# Shaping a minibinder against a diatom SCP2 domain

The target, an SCP2 domain-containing protein from Bacillariophyta: MSSTSEVFAAMSEAVAGNGGKSLQRKFKQGKVVFTINGDNVYSLDLSSPTDCKVAEGDIFDGKADLQVLCTEEVMGKMINKEIQPQQAFMKGMLKIKGKMNLAMKLTAVLAATRKKLPTSKL

The starting 66-residue binder: SKAERAEREANRLMWQIVDVATAPKIDKKKVYRLFRKLIKTVKDNKMKDLEPIVYDFIAMVKDHMA

Structure prediction before any mutation:
Amino acid sequence: MSSTSEVFAAMSEAVAGNGGKSLQRKFKQGKVVFTINGDNVYSLDLSSPTDCKVAEGDIFDGKADLQVLCTEEVMGKMINKEIQPQQAFMKGMLKIKGKMNLAMKLTAVLAATRKKLPTSKL
Amino acid sequence: SKAERAEREANRLMWQIVDVATAPKIDKKKVYRLFRKLIKTVKDNKMKDLEPIVYDFIAMVKDHMA
């Protein structure tokens, strides 16, 4: 199971260069904050056409378009396709606040992230 | 702006639908009434980019209630 830091390092790789442009096209601009296990915070910034990035903490000062909260276990299950993000959300395993249209696009971020994680775990 | 207000209204409706659809006792008639209101909002305001997302959202809620 990938740790939280490994997942977000992979997400950072996924948004670099052309990967970031592809995700930005689908989101059109998105500021997302992830809170893992209640206290481990990462920001995903897809709002800049030249500088998509992942950073530790809330770099948006509470003004993100989307807040996503879950446990490390739930994040791992979504990355490994053991549960779909839609199922996790409707069951309350994934808490979401903000723009629902961005929430519906989380699958693309997770798929891109998974591609940067080692596949040897399969 | 008018476009921003329409987007906020669509977002409000989607959250209202989630609240109704995740209640301990689901009022399915109310959920379907809210689906129609959401679709009308998106179409009346010509929100073409949001339209497919709304249909995916509706499918997600229907699957949950099934």
């Amino acid at each position: 199971m990938s740790s939280t830091s490994e997942v977000f390092a992979a997400m950072s790789e996924a948004v670099a260069g052309n990967g970031g442009k592809s995700l930005q096209r689908k989101f059109k601009q998105g500021k997302v904050v992830f809170t893992i296990n209640g206290d481990n915070v990462y920001s995903l910034d897809l709002s800049s056409p030249t500088d998509c990035k992942v950073a530790e903490g809330d770099i948006f000062d509470g003004k993100a378009d989307l807040q996503v909260l879950c446990t490390e276990e739930v994040m791992g299950k979504m990355i490994n396709k053991e549960i779909q993000p839609q199922q996790a959300f409707m069951k309350g395993m994934l808490k979401i606040k903000g723009k629902m249209n961005l929430a519906m696009k989380l699958t693309a971020v997770l798929a891109a992230t998974r591609k940067k994680l080692p596949t040897s775990k399969l | 702006s008018k476009a921003e207000r329409a987007e906020r209204e669509a977002n409000r409706l989607m959250w209202q639908i989630v609240d109704v659809a995740t209640a301990p006792k689901i009022d399915k008639k109310k959920v379907y009434r809210l689906f129609r209101k959401l679709i009308k909002t998106v179409k009346d305001n010509k929100m073409k980019d949001l339209e497919p997302i709304v249909y995916d959202f509706i499918a997600m809620v229907k699957d949950h209630m099934a």

The target site comprises helical Q86, F89, M90, M100, N101, M104 and K105, strand residues I96 and K97, and loop residues K28, G98 and K99. All structures and binding effects here are computational predictions, not measurements. Each variant is made from and compared with the template, the best design so far.

## Helix 1, away from the contacts

Binder V20 has no steady contact with the target. Is V20I predicted to bind worse than the starting template?

No, it is predicted to bind better and becomes the template. I20 has no steady partner either, so contacts do not explain the gain.

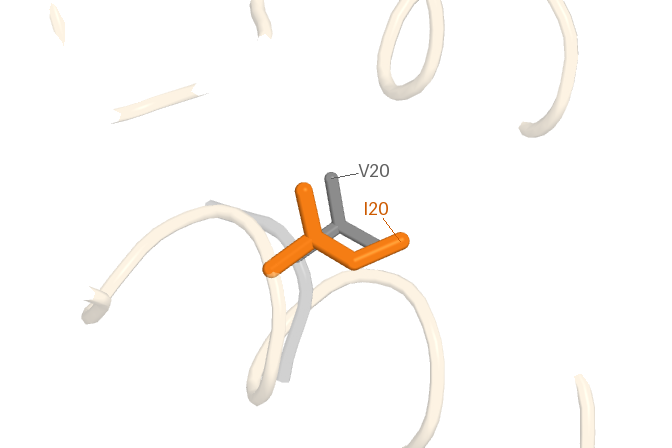
V20I, with the old side chain gray and the new orange; target residues, blue elsewhere, are too distant to be drawn. Each close-up shows one of several predicted models, with close polar atoms joined by dashes; the text follows the consensus of the predictions, so the two can differ.

## The start of helix 3 and its loop

Binder L50 rests against target N101. Is predicted binding lower or higher after L50E?

Higher, and the mutation is kept. E50 only grazes N101; a polar side chain may suit this polar edge better than leucine.

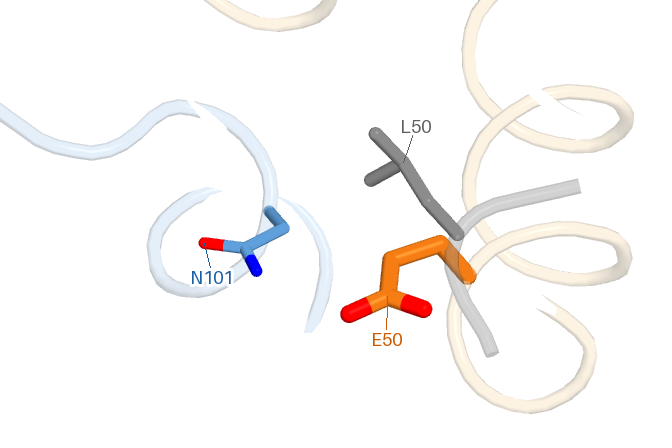
L50E beside target N101.

Binder E50 grazes target N101, while I53 lies against target N101, M104 and K105. What happens with E50L plus I53E?

Predicted binding gets much weaker, so the template stands. L50 regains its packing, and E53 forms a hydrogen bond to N101 and a salt bridge to K105 but leaves M104. Losing that hydrophobic contact may add to the cost of undoing L50E.

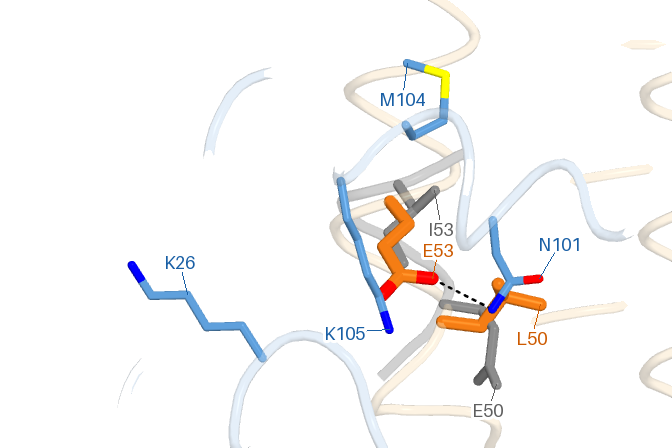
E50L and I53E with target N101, M104 and K105.

Binder D49, in the loop, forms a salt bridge with target K28, and I53 meets target N101, M104 and K105. Is D49S with I53V better, worse or equivalent?

About equivalent in predicted binding, and neither is kept. S49 hydrogen-bonds to K28, V53 loses only K105, and binder E50 gains a hydrogen bond to N101. These changes may offset one another.

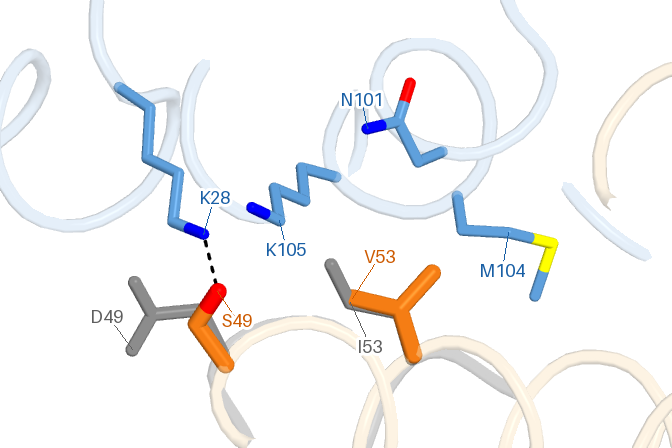
D49S and I53V with target K28, N101, M104 and K105.

## Around target M90, and across the site

Binder T22, in helix 1, just brushes target M90. Does T22F bind worse than the template?

Yes, it is predicted to bind far worse and is dropped. The binder cannot be placed reliably, so there are no contacts to explain why.

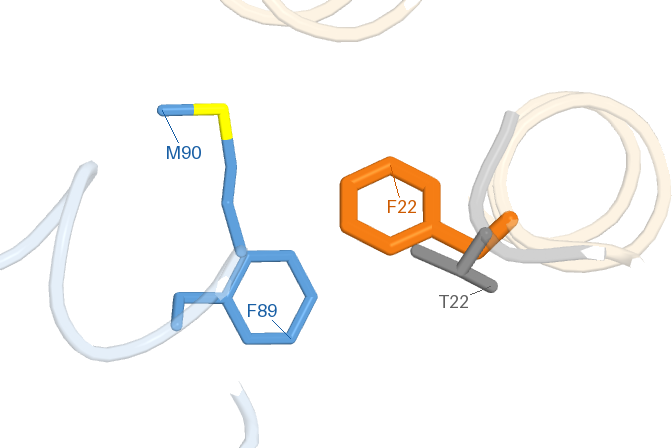
T22F near target F89 and M90.

Binder A21, in helix 1, lightly touches target M90, and D49 pairs with target K28. Is binding lower or higher after A21V and D49A?

Much lower in the prediction, leaving the template unchanged. No dependable bound arrangement emerges. Losing the polar link to K28 could matter, but neither mutation is tested alone.

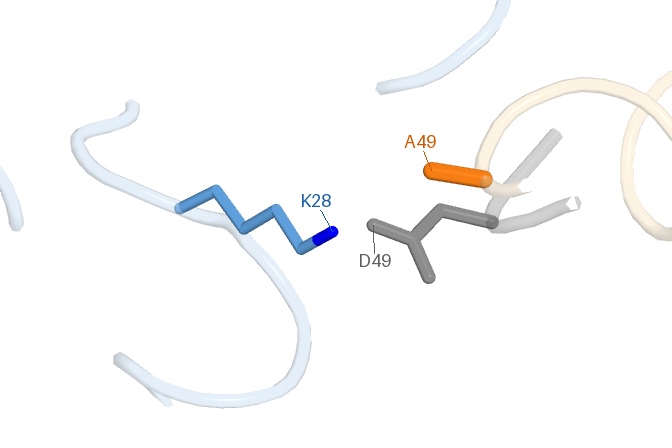
D49A beside target K28.

Binder V18, in helix 1, sits against target F89, and I53 against target N101, M104 and K105. What happens with V18I and I53T?

Predicted binding improves, and both enter the template. I18 reaches M90 as well as F89, T53 retains N101 and M104, and binder N11 gains a hydrogen bond to the target G98 backbone. Isoleucine's extra carbon may fill the hydrophobic patch better, though the gain belongs to the pair.

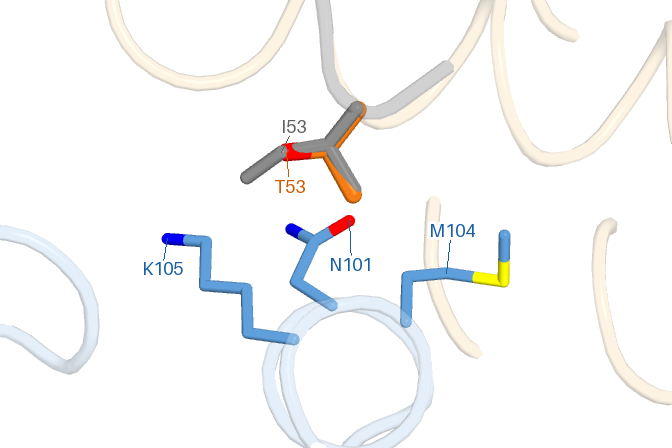
I53T with target N101, M104 and K105.

## The hydrophobic center and the adjoining backbone

In helix 3, binder D56 skims target M104, while M60 nestles among target Q86, F89, M90 and M104. Do D56V and M60F make a better, worse or equivalent binder?

A far worse one by prediction, so both are discarded. V56 skims Q86 and M104, and F60 keeps only Q86. A rigid ring may not fit where flexible methionine does, although D56V could contribute.

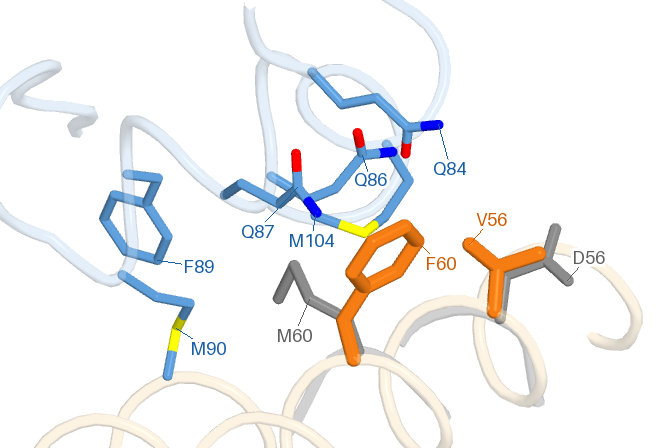
D56V and M60F with target Q86, F89, M90 and M104.

In helix 1, binder N11 hydrogen-bonds to the target backbone at G98 and M100, and M14 leans on M100. Is the binder worse after N11G and M14I?

Yes, predicted binding is far worse, and the template stays. The binder's placement becomes uncertain. Glycine lacks the bonding amide and tends to destabilize helices, while branched isoleucine may fit poorly; either could be responsible.

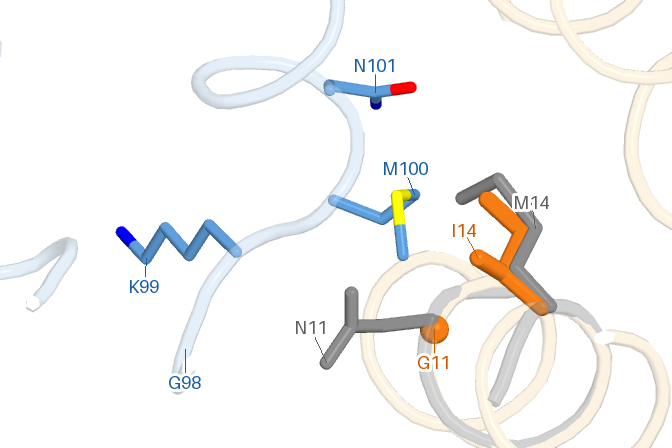
N11G and M14I laid onto the earlier design's pose, near target G98, K99, M100 and N101.

Binder H64, in helix 3, lies against target M90. Is binding lower or higher after H64M?

It is computed to be much lower, so histidine stays. M64 still meets M90, leaving the loss unexplained by contacts.

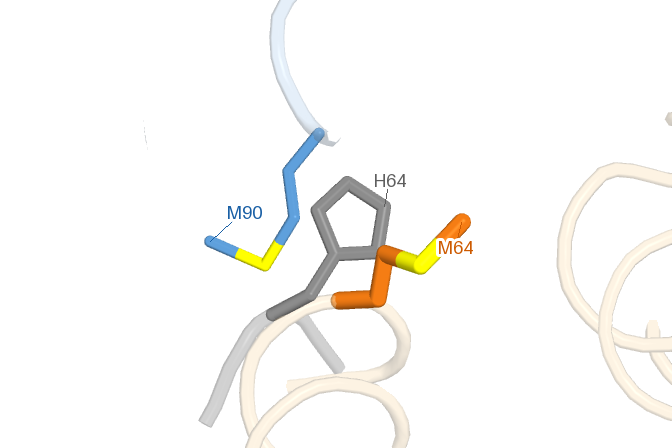
H64M beside target M90.

Binder I18 spans target F89 and M90. What happens with I18M?

Predicted binding gets weaker, and isoleucine remains. M18 has the same partners, so the difference may lie in isoleucine's more rigid, branched shape.

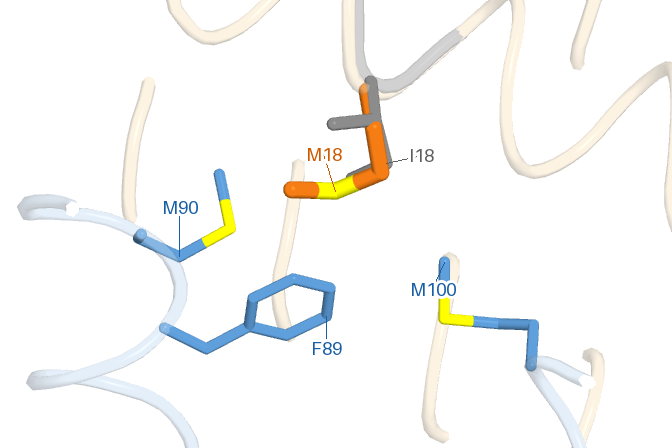
I18M with target F89, M90 and M100.

Binder N11 bonds to the backbone of target G98 and M100. Is N11Y better, worse or equivalent?

Far worse in predicted binding, and it is not kept. No trustworthy complex emerges. Tyrosine probably cannot reproduce the hydrogen bonds of a short amide.

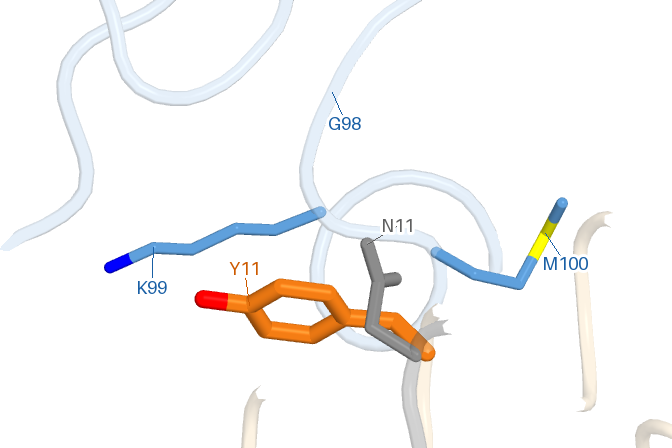
N11Y laid onto the earlier design's pose, near target G98, K99 and M100.

Binder W15 covers target F89, I96 and M100 and, like N11, hydrogen-bonds to the target G98 backbone. Does N11Q with W15F bind worse than the template?

Yes, it is expected to bind far worse and is set aside. Its position on the target is unresolved. Glutamine lengthens the amide's reach, and phenylalanine lacks tryptophan's ring NH, so either may disrupt the backbone bonds.

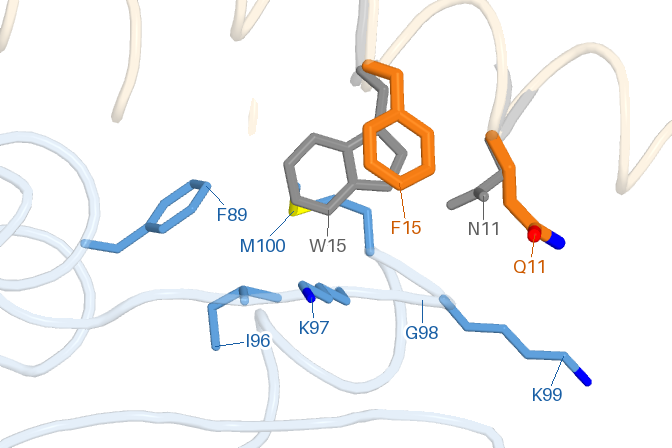
N11Q and W15F laid onto the earlier design's pose, with target F89, I96, G98 and M100.

## The middle of helix 3

Binder F57 presses against target M100 and M104. Is binding lower or higher after F57V?

Much lower, as modelled, so phenylalanine stays. V57 touches both methionines, binder I18 and T53 gain contact with M100, and binder D49 loses its packing against target K28. Valine probably leaves space that these shifts cannot fill.

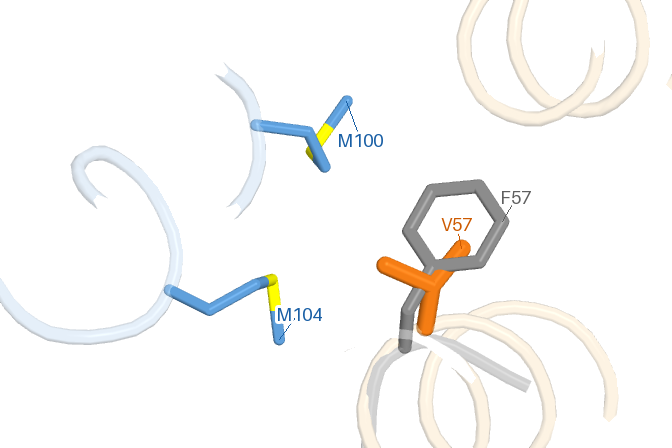
F57V with target M100 and M104.

Binder V54 makes only glancing contact with target N101. What happens with V54H?

Predicted binding gets much weaker, and the template holds. H54 has no steady partner. Binder D49 loses target K28, T53 loses N101, and binder P52 settles against target M104 and K105, suggesting that the larger side chain shifts the helix.

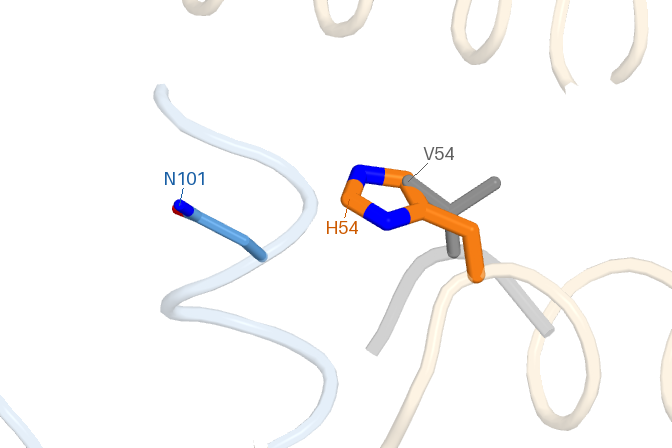
V54H near target N101.

## Helix 1 beside target M90

Binder A21 now has no steady target contact, and T22 brushes target M90. Do A21V and T22F together make a better, worse or equivalent binder?

A better one by prediction, and it becomes the template. V21 grazes M90 and F22 packs against it, plausibly extending the hydrophobic interface. Each mutation appears earlier in a much poorer variant. They may need each other, or the V18I and I53T acquired since; these variants cannot distinguish the two explanations.

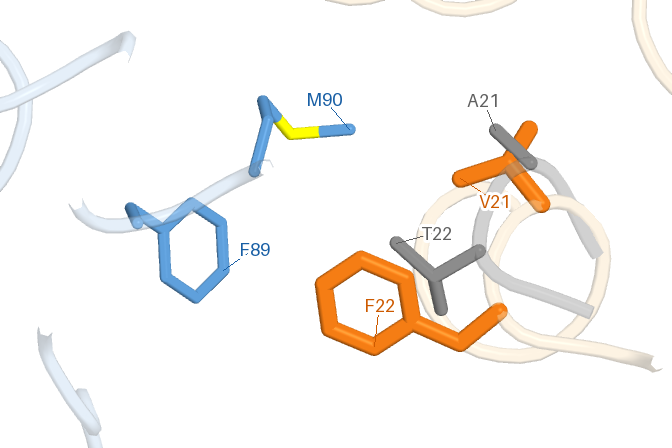
A21V and T22F with target F89 and M90.

## The whole interface

The best design carries V18I, V20I, A21V, T22F, L50E and I53T. Its interface is confidently modelled, and it is predicted to bind far better than the start.

Its sequence: SKAERAEREANRLMWQIIDIVFAPKIDKKKVYRLFRKLIKTVKDNKMKDEEPTVYDFIAMVKDHMA

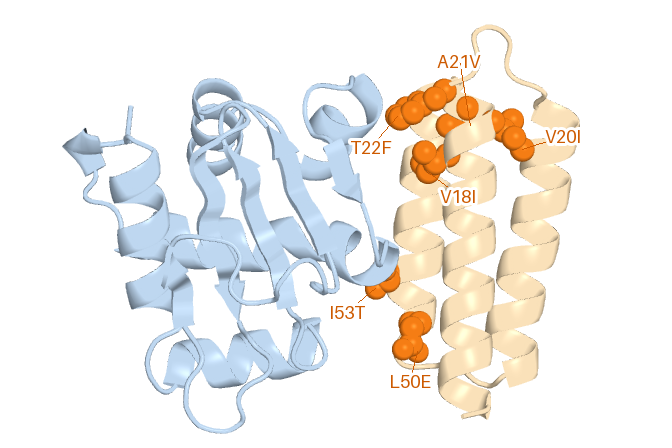
The final complex, with the target pale blue, the binder pale orange and side chains that differ from the start as orange spheres.

The predictions favor a binder that covers target F89, M90, M100 and M104 while hydrogen-bonding to the neighboring backbone. On helix 1, the short amide of N11 and the indole of W15 supply those bonds. W15, M14 and branched I18 provide hydrophobic packing, joined by aromatic F22 in the setting that includes V21.

On helix 3, they favor a large aromatic at 57, flexible methionine at 60 and histidine over methionine at 64. Near target N101, glutamate is preferred to leucine at binder position 50, and the better designs have an uncharged, branched residue at 53 that retains target M104.

The predictions argue against replacing N11, shrinking F57 or putting histidine at 54. From paired mutations, they also caution against glutamate at 53 and phenylalanine at 15 or 60. On this target, neither a new salt bridge nor an unchanged set of partners guarantees that predicted binding holds.